Substitutions in a nanobody against an MmcQ/YjbR family protein

The target was an MmcQ/YjbR family DNA-binding protein from Actinomycetes, or possibly one domain of it.

Target sequence: MNRARAIALGLPEATEADHHGIASFRVRGKIFATVPDDRHLRIMLDENGIRSVTAEFPSVCHEYYWGEKLACVVVAIEAASTGLLRELLEDAYRRKAPVSLARQINIAEHEH

Starting nanobody, numbered sequentially along the chain rather than by an antibody scheme: EVQLVESGGGLVQAGGSLRLSCVASGITVEGGWFAWYRQPPGNERDWVATISVFNIRYADSVKGRFTVSRDNAKNTLYLQMNSLEPEDTATYYCWDARRDIWGQGTLVTVSS

Predicted complex (target, then binder):
């Protein structure tokens, strides 16, 4: 795993911690992404986000289910552009972070 | 044209120190989102540290021994490496996470 860790851990207050034997990326204790192996990233988006990105990038991403529940998108890290990785990680982060932290990312994006 | 150029690598004995530099041109390091990676001989490129306006994080294997910083006046990123071990032997790269630009790398060899 190479680019995903650098991107995830550059987000405000982001940390890495173990989650049942795999690495997880967290903000204020909430998981926004996990790393099941060195080649894949699980990103915690809402259902519309998961379906949208997998439809647009079917050779890079696929849907992942916990039973019948659509749980996350799985991204093949080496096949994804850095821009796609950043966009997905920021989106997942915004869903989990307090509004005050999420706002910091939005302001920085507008200024750059 | 945006470029990142690493320097400061070399041969050092275990327990020693080195400071790597990554000089940026065409962009400013102030407010940027950068990472250090390393590629041990015969292995994949591994994440070492991330620095953004929001966060500074290190891989567990280097925590407490390595420090990332920036000098805005010289438009340079640094990686201060202390208490070096033979397993730190690698080519070290700096990476601009926003623009997906890599430097050419600088070789660090740590002898026992």

Every structure and outcome here is a computational prediction, and none comes from an assay.

The first trial was A97→G in the binder's CDR3, where alanine hydrogen-bonded through its backbone to target R86. Introduced into this binder, it was predicted to impair binding severely, and the starting design remained the current lead. Glycine kept the hydrogen bond, so the contacts did not explain the loss. Its extra flexibility may have loosened the loop.

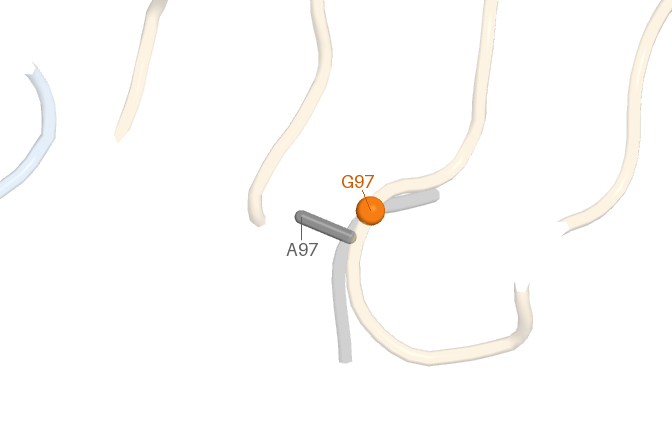
A97→G, with the old side chain gray and the new one orange; target residues are blue in the close-ups, but none is near enough to appear here. Dashes in these pictures mark polar contacts in a single prediction; the text goes by what most predictions agree on, which may be fewer bonds.

Trial 2 combined S52→Q + F54→Y + N55→L + R57→I in CDR2. S52 hydrogen-bonded to the target backbone at G10, N55 at L9, L11 and A14, and R57 at A14, while F54 lay against target P12, Q104 and A108. The predicted consequence was greatly weakened binding, and the lead stood. The variant could not be placed reliably on the target. Leucine and isoleucine side chains cannot hydrogen-bond, a plausible cause, though no substitution was isolated.

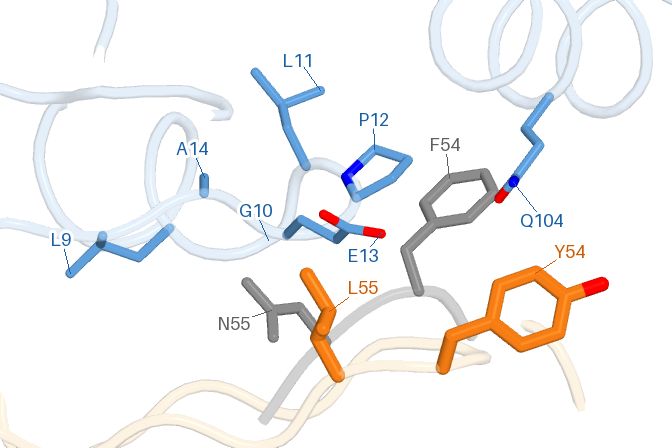
N55→L and F54→Y, overlaid on the earlier pose, with target L9 to A14 and Q104.

Trial 3 tested R57→N alone. The arginine rested on target L9 and hydrogen-bonded to the backbone of A14. The prediction flagged an affinity gain, and this variant became the current lead. Asparagine kept both interactions and added a hydrogen bond to the backbone of L9. A short amide probably suited the exposed main chain, where the target's first helix ran into a loop, better than a long, flexible arginine.

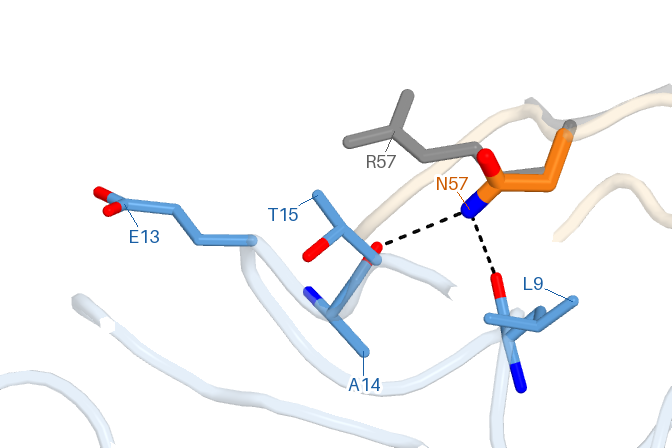
R57→N beside target L9, E13, A14 and T15.

Trial 4 paired G31→V + F54→E. G31, in CDR1, had no steady contact, whereas F54 covered the target patch around P12 and A108. The computed verdict was sharply reduced binding, so neither was kept. No dependable complex emerged. A carboxylate on that largely nonpolar patch would be costly to strip of water, but valine could also have strained CDR1.

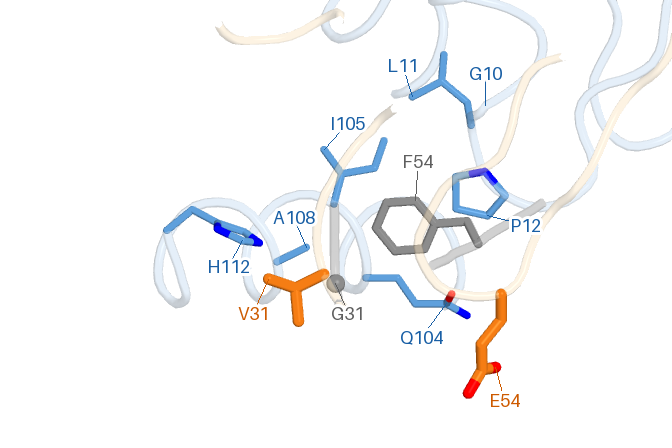
F54→E and G31→V, overlaid on the earlier pose, near target P12, Q104, I105, A108 and H112.

Trial 5 made A97→V + R98→D in CDR3. A97 had its backbone hydrogen bond to target R86, and R98 only brushed R86 and H112. Predicted binding improved, and the pair entered the current lead. D98 formed a salt bridge with R86, while V97 grazed target I7 and T82 and no longer made the hydrogen bond. Elsewhere, binder E44 gained a hydrogen bond to the target backbone at M1, and binder W95 lost its packing on I7. Replacing a positive charge beside R86 with a negative one probably helped, although valine may have contributed.

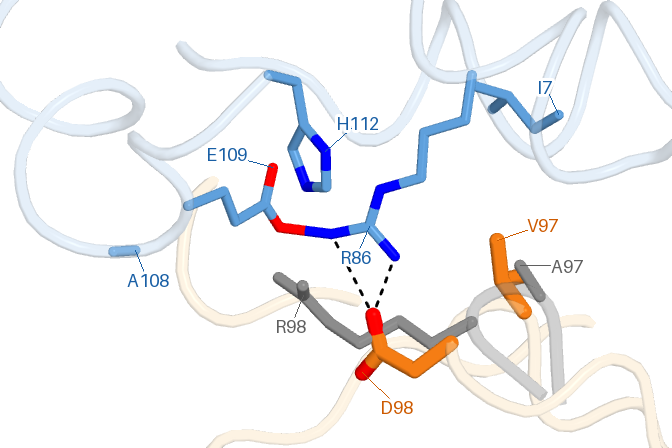
R98→D and A97→V with target I7, R86, A108, E109 and H112.

Trial 6 brought together F54→M + N55→L + N57→Y + D98→K. F54 touched target P12, Q104, I105 and A108, the asparagines held the target backbone between L9 and A14, and D98 paired with R86. Against the current lead, the variant was predicted to be far weaker and was dropped. Its position on the target was unresolved. Losing both amides and putting a lysine beside R86 were likelier culprits than methionine, which stayed hydrophobic.

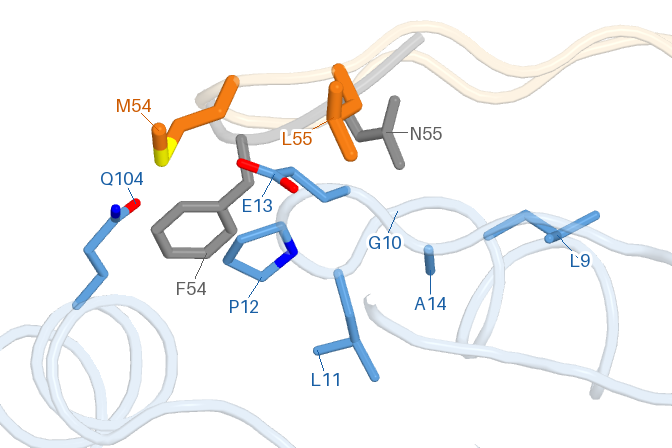
F54→M and N55→L, overlaid on the earlier pose, with target L9 to A14 and Q104.

Trial 7 was V53→E, at a CDR2 position with no steady target contact. The substitution had essentially no effect on predicted binding, and the lead kept its valine. Glutamate only skimmed target A108 and H112. At the rim of the site, its charge could presumably stay in water at little cost or benefit.

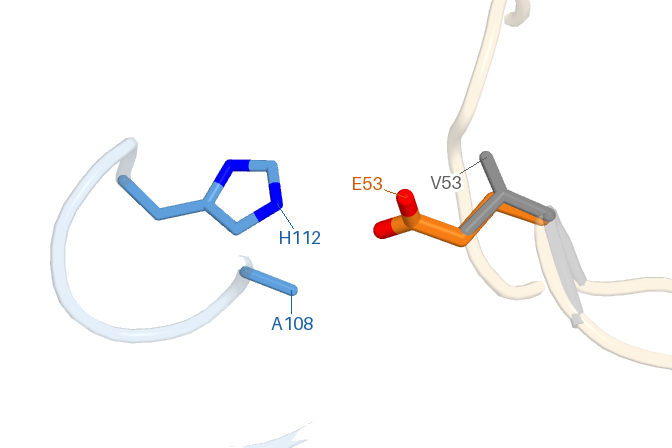
V53→E near target A108 and H112.

Trial 8 introduced T50→N + F54→P + N57→D + D100→E. T50 hydrogen-bonded to the target backbone at A6, F54 covered the P12 patch, N57 bonded to L9 and A14, and D100 to T82. The consequence in the model was much weaker binding, leaving the lead unchanged. No credible binding mode was found. Proline could have distorted CDR2, and aspartate lacks asparagine's hydrogen-bond donor, but the effects could not be separated.

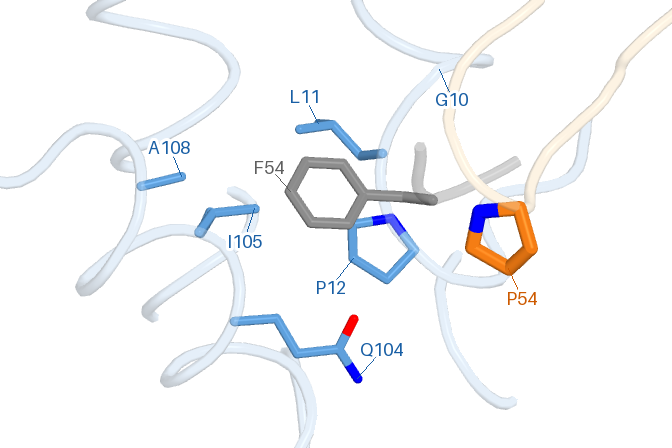
F54→P, overlaid on the earlier pose, among target G10, L11, P12, Q104, I105 and A108.

Trial 9 combined E30→S + F54→M + D98→Y + R99→N. E30 and R99 had no steady contacts, F54 sat on the P12 patch, and D98 made the salt bridge to target R86. The calculation flagged a gain in affinity, and all four passed into the current lead. M54 kept the phenylalanine's partners, Y98 lay against target R86 and H112, N99 brushed H112, and S30 stayed clear. Binder N55 picked up packing on L11 and W95 regained I7, while S52 lost its packing on G10. The salt bridge was thus dispensable, perhaps because an aromatic ring can also sit favorably against arginine, but no single substitution could take the credit.

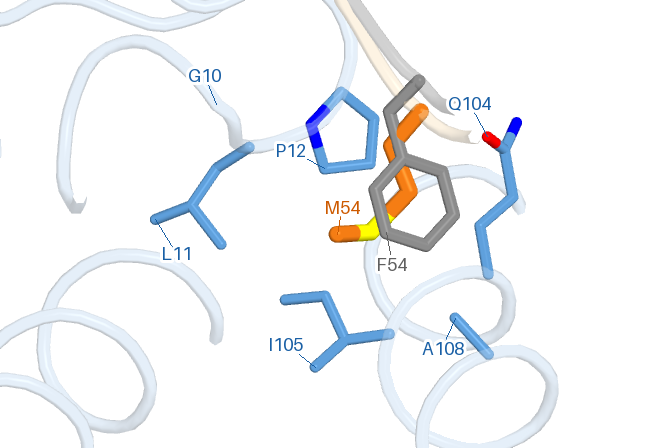
F54→M among target G10, L11, P12, Q104, I105 and A108.

Trial 10 made A35→P + W95→Y + V97→L + Y98→K. A35 grazed target A6, and V97 grazed I7, T82 and R86. W95 spanned target R3, A6, I7 and T82, and Y98 leaned on R86 and H112. The verdict was a large drop in predicted binding, and the lead stayed. The model gave no trustworthy complex. A smaller ring at 95, a positive charge near R86 and a proline in a β-strand could each have contributed.

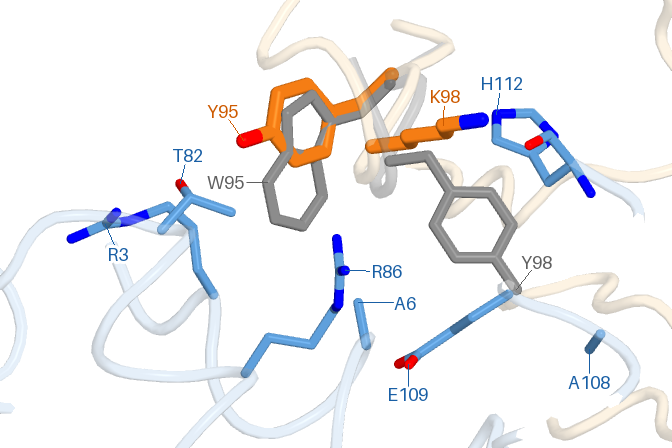
W95→Y and Y98→K, overlaid on the earlier pose, near target R3, A6, T82, R86 and H112.

Trial 11 was N55→T + N57→L. N55 hydrogen-bonded to the target backbone at L9, L11 and A14, and N57 at L9 and A14. Binding after the pair was predicted to be greatly reduced, so both asparagines were retained. The variant found no well-defined position. Threonine is shorter and leucine nonpolar, so they probably could not reproduce the amides' bonding to the loop.

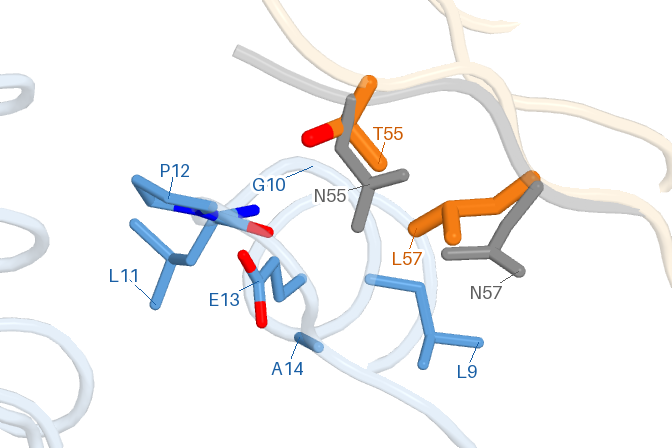
N55→T and N57→L, overlaid on the earlier pose, along target L9 to A14.

Trial 12 tested G31→T + S52→A + N55→D + D100→Y. G31 lightly touched target H112, S52 and N55 hydrogen-bonded to the backbone around G10, and D100 bonded to T82. Compared with the current lead, this design was computed to be much weaker and was set aside. Its docking was uncertain. Alanine removed a hydroxyl and aspartate an amide donor, which might have undone CDR2's hold, though the other substitutions could have mattered as much.

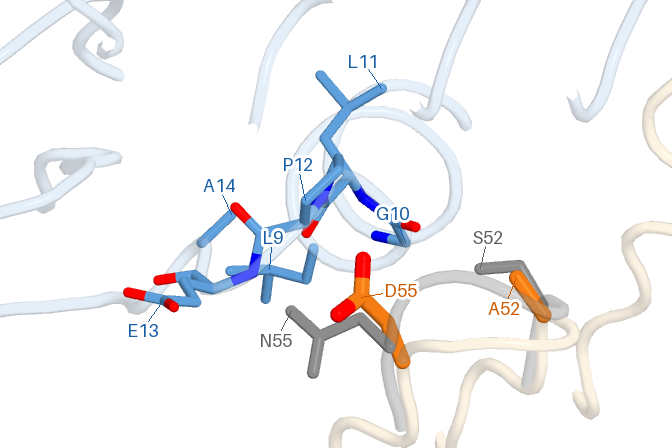
N55→D and S52→A, overlaid on the earlier pose, along target L9 to A14.

Trial 13 joined G31→R + N57→L + Y98→F + D100→T. G31 brushed target H112, N57 bonded to the backbone of L9 and A14, Y98 rested on R86 and H112, and D100 bonded to T82. Together they were predicted to impair binding badly, and none was kept. No reliable interface was modelled. With likely hydrogen-bond losses at 57 and 100, the result said little about the conservative change at 98.

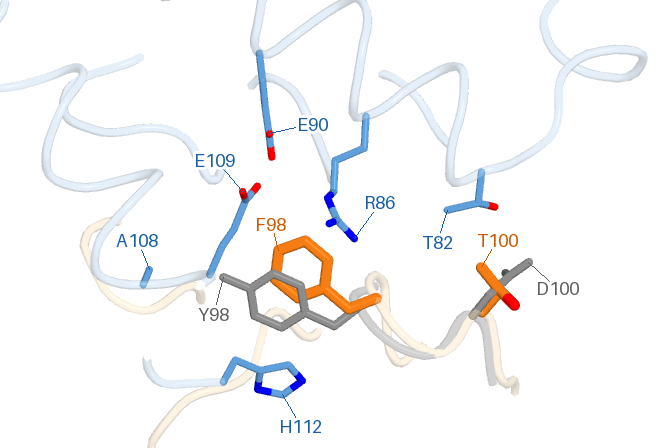
Y98→F and D100→T, overlaid on the earlier pose, near target T82, R86, E90 and H112.

Trial 14 was N55→V alone. Besides hydrogen-bonding to the target backbone at L9, L11 and A14, the asparagine nestled against G10 and L11. The predicted consequence was severely weakened binding, and N55 stayed. Valine retained only the contact with G10. Binder W33 also lost its hydrogen bond to A6 and its packing on L11, and Y37 lost M1, while V53 gained contact with A108. The amide therefore seemed to anchor the loop and help seat the rest of the interface, consistent with every earlier variant at 55.

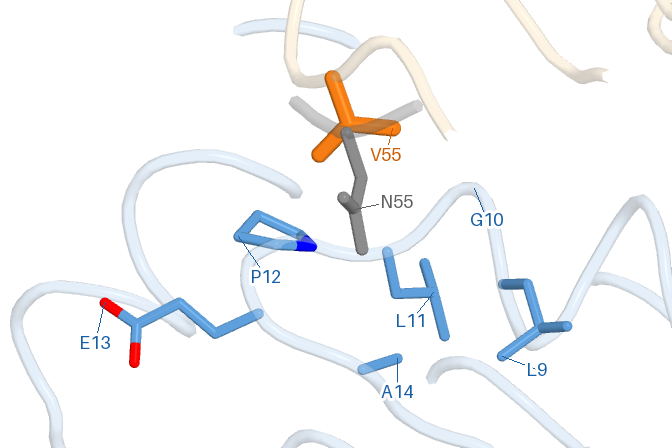
N55→V along target L9 to A14.

Trial 15 paired T50→P + Y98→L. T50 hydrogen-bonded to the target backbone at A6 and touched A6 and L9, while Y98 lay on R86 and H112. The model flagged a large affinity loss, and the lead held. It could not place the variant with confidence. Proline would remove the hydroxyl and might disrupt the strand, though losing the aromatic ring at 98 could also have counted.

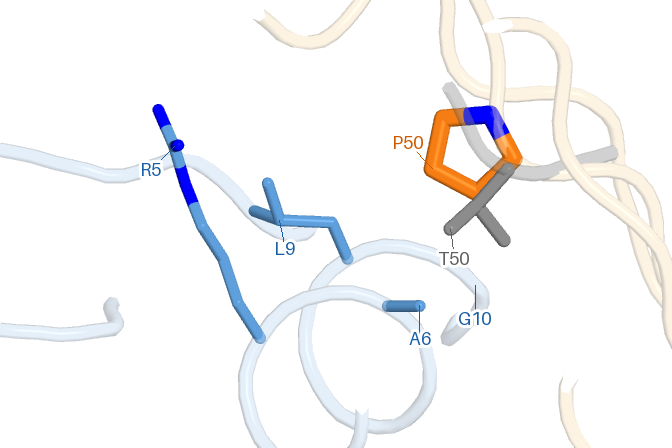
T50→P beside target R5, A6, L9 and G10.

Trial 16 made G32→Y + T50→K. G32, in CDR1, just reached target H112, and T50 sat against A6 and L9 on the first helix. The computed verdict was heavily reduced binding, so the pair was discarded. No convincing complex formed. Lysine was probably too long and too charged for the snug site at 50, and tyrosine may not have fitted in place of glycine.

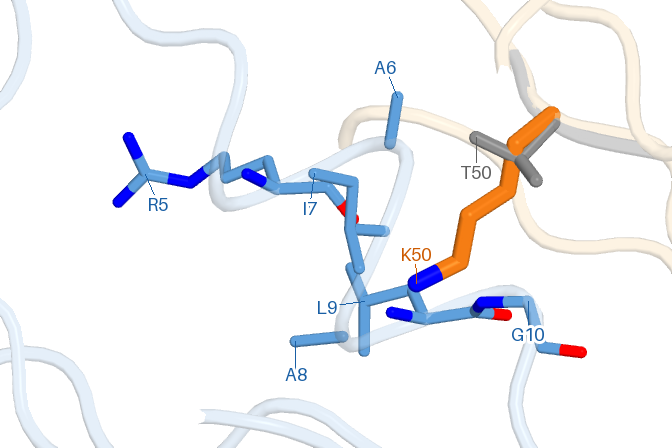
T50→K, overlaid on the earlier pose, beside target R5 to G10.

Trial 17 combined M54→F + N57→R + Y98→R + N99→R, restoring the starting residues at those positions. M54 covered the P12 patch, N57 bonded to target L9 and A14, Y98 rested on R86 and H112, and N99 brushed H112. Predicted binding fell steeply, and the lead was unchanged. The binder's placement was uncertain. The reversal gave up the asparagine favored in trial 3 and returned positive charge near R86, both plausible costs. Phenylalanine had served in earlier leads and was a less likely cause.

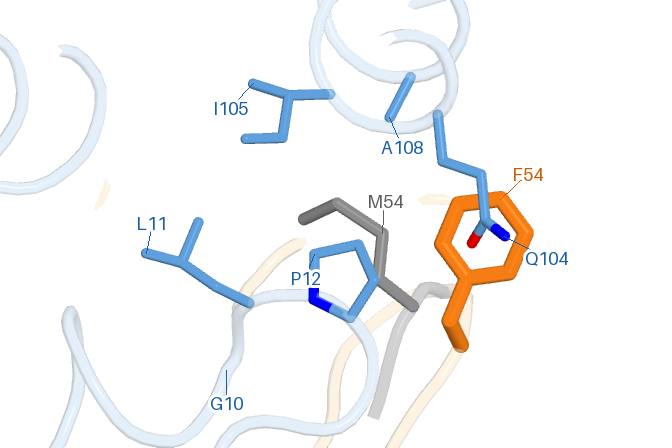
M54→F, overlaid on the earlier pose, among target G10, L11, P12, Q104, I105 and A108.

Trial 18 tested D100→Y alone. The aspartate sat against target T82 and hydrogen-bonded to it. Relative to the current lead, predicted binding was far weaker, and D100 was retained. No dependable arrangement was found, so the reason could only be inferred: the site probably needed a short hydrogen-bond acceptor. The variants carrying glutamate or threonine here fitted that reading, although both had other substitutions.

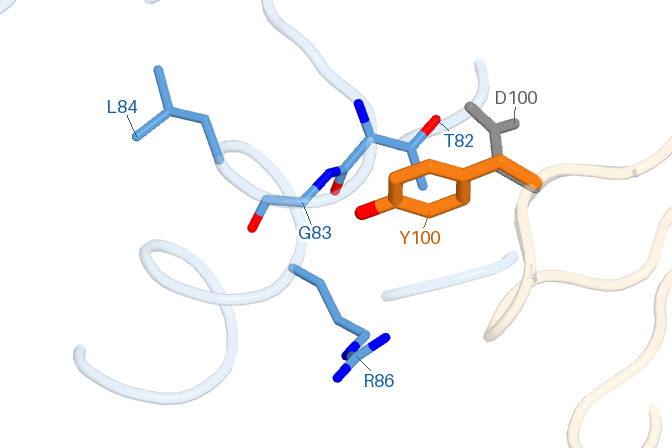
D100→Y, overlaid on the earlier pose, near target T82, G83, L84 and R86.

Trial 19 was W33→A in CDR1. The tryptophan hydrogen-bonded to the target backbone at A6 and lay across I7, G10, L11 and R86. Introduced into the lead, alanine was predicted to impair binding greatly and was not adopted. The complex could no longer be modelled reliably. Removing the indole presumably left a gap in the middle of the interface and took away a hydrogen-bond donor.

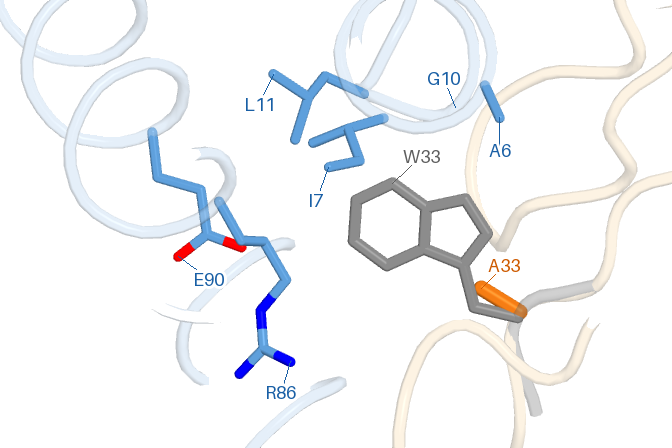
W33→A, overlaid on the earlier pose, with target A6, I7, G10, L11, R86 and E90.

The best design overall came from trial 9 and differed from the start by E30→S + F54→M + R57→N + A97→V + R98→Y + R99→N. It was predicted to bind far better than the starting nanobody, with a confidently modelled interface.

Final sequence: EVQLVESGGGLVQAGGSLRLSCVASGITVSGGWFAWYRQPPGNERDWVATISVMNINYADSVKGRFTVSRDNAKNTLYLQMNSLEPEDTATYYCWDVYNDIWGQGTLVTVSS

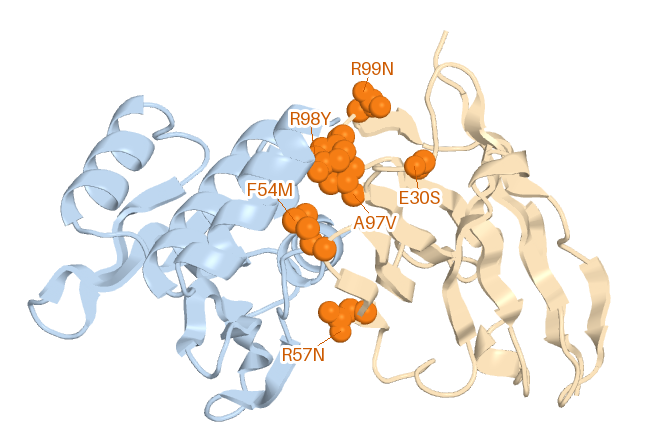
The whole final complex, with the target pale blue, the binder pale orange and side chains that differ from the start as orange spheres.

For this target, the predictions favored a binder that covered the first helix with large aromatic side chains and met the exposed backbone from A6 to A14 with small polar ones. Single substitutions gave the firmest support to binder W33 over the helix, N55 and N57 along the following loop, and D100 at target T82. Binder T50, S52 and W95 also carried the interface but were changed only in combinations. Framework residues Y37, E44, R45, W47 and W102 contacted the target near its N-terminus and were never varied.

The predictions also favored a hydrophobic methionine or phenylalanine at binder 54, against target P12, Q104, I105 and A108, and tyrosine or aspartate at 98, beside target R86. Position 53 tolerated a charge. They argued against shrinking W33, replacing the amides at 55 and 57, putting a bulky ring at 100 or placing glycine at 97. Less directly, they discouraged positive charge facing R86, prolines in or near the contact surface, and larger residues in place of G31 and G32.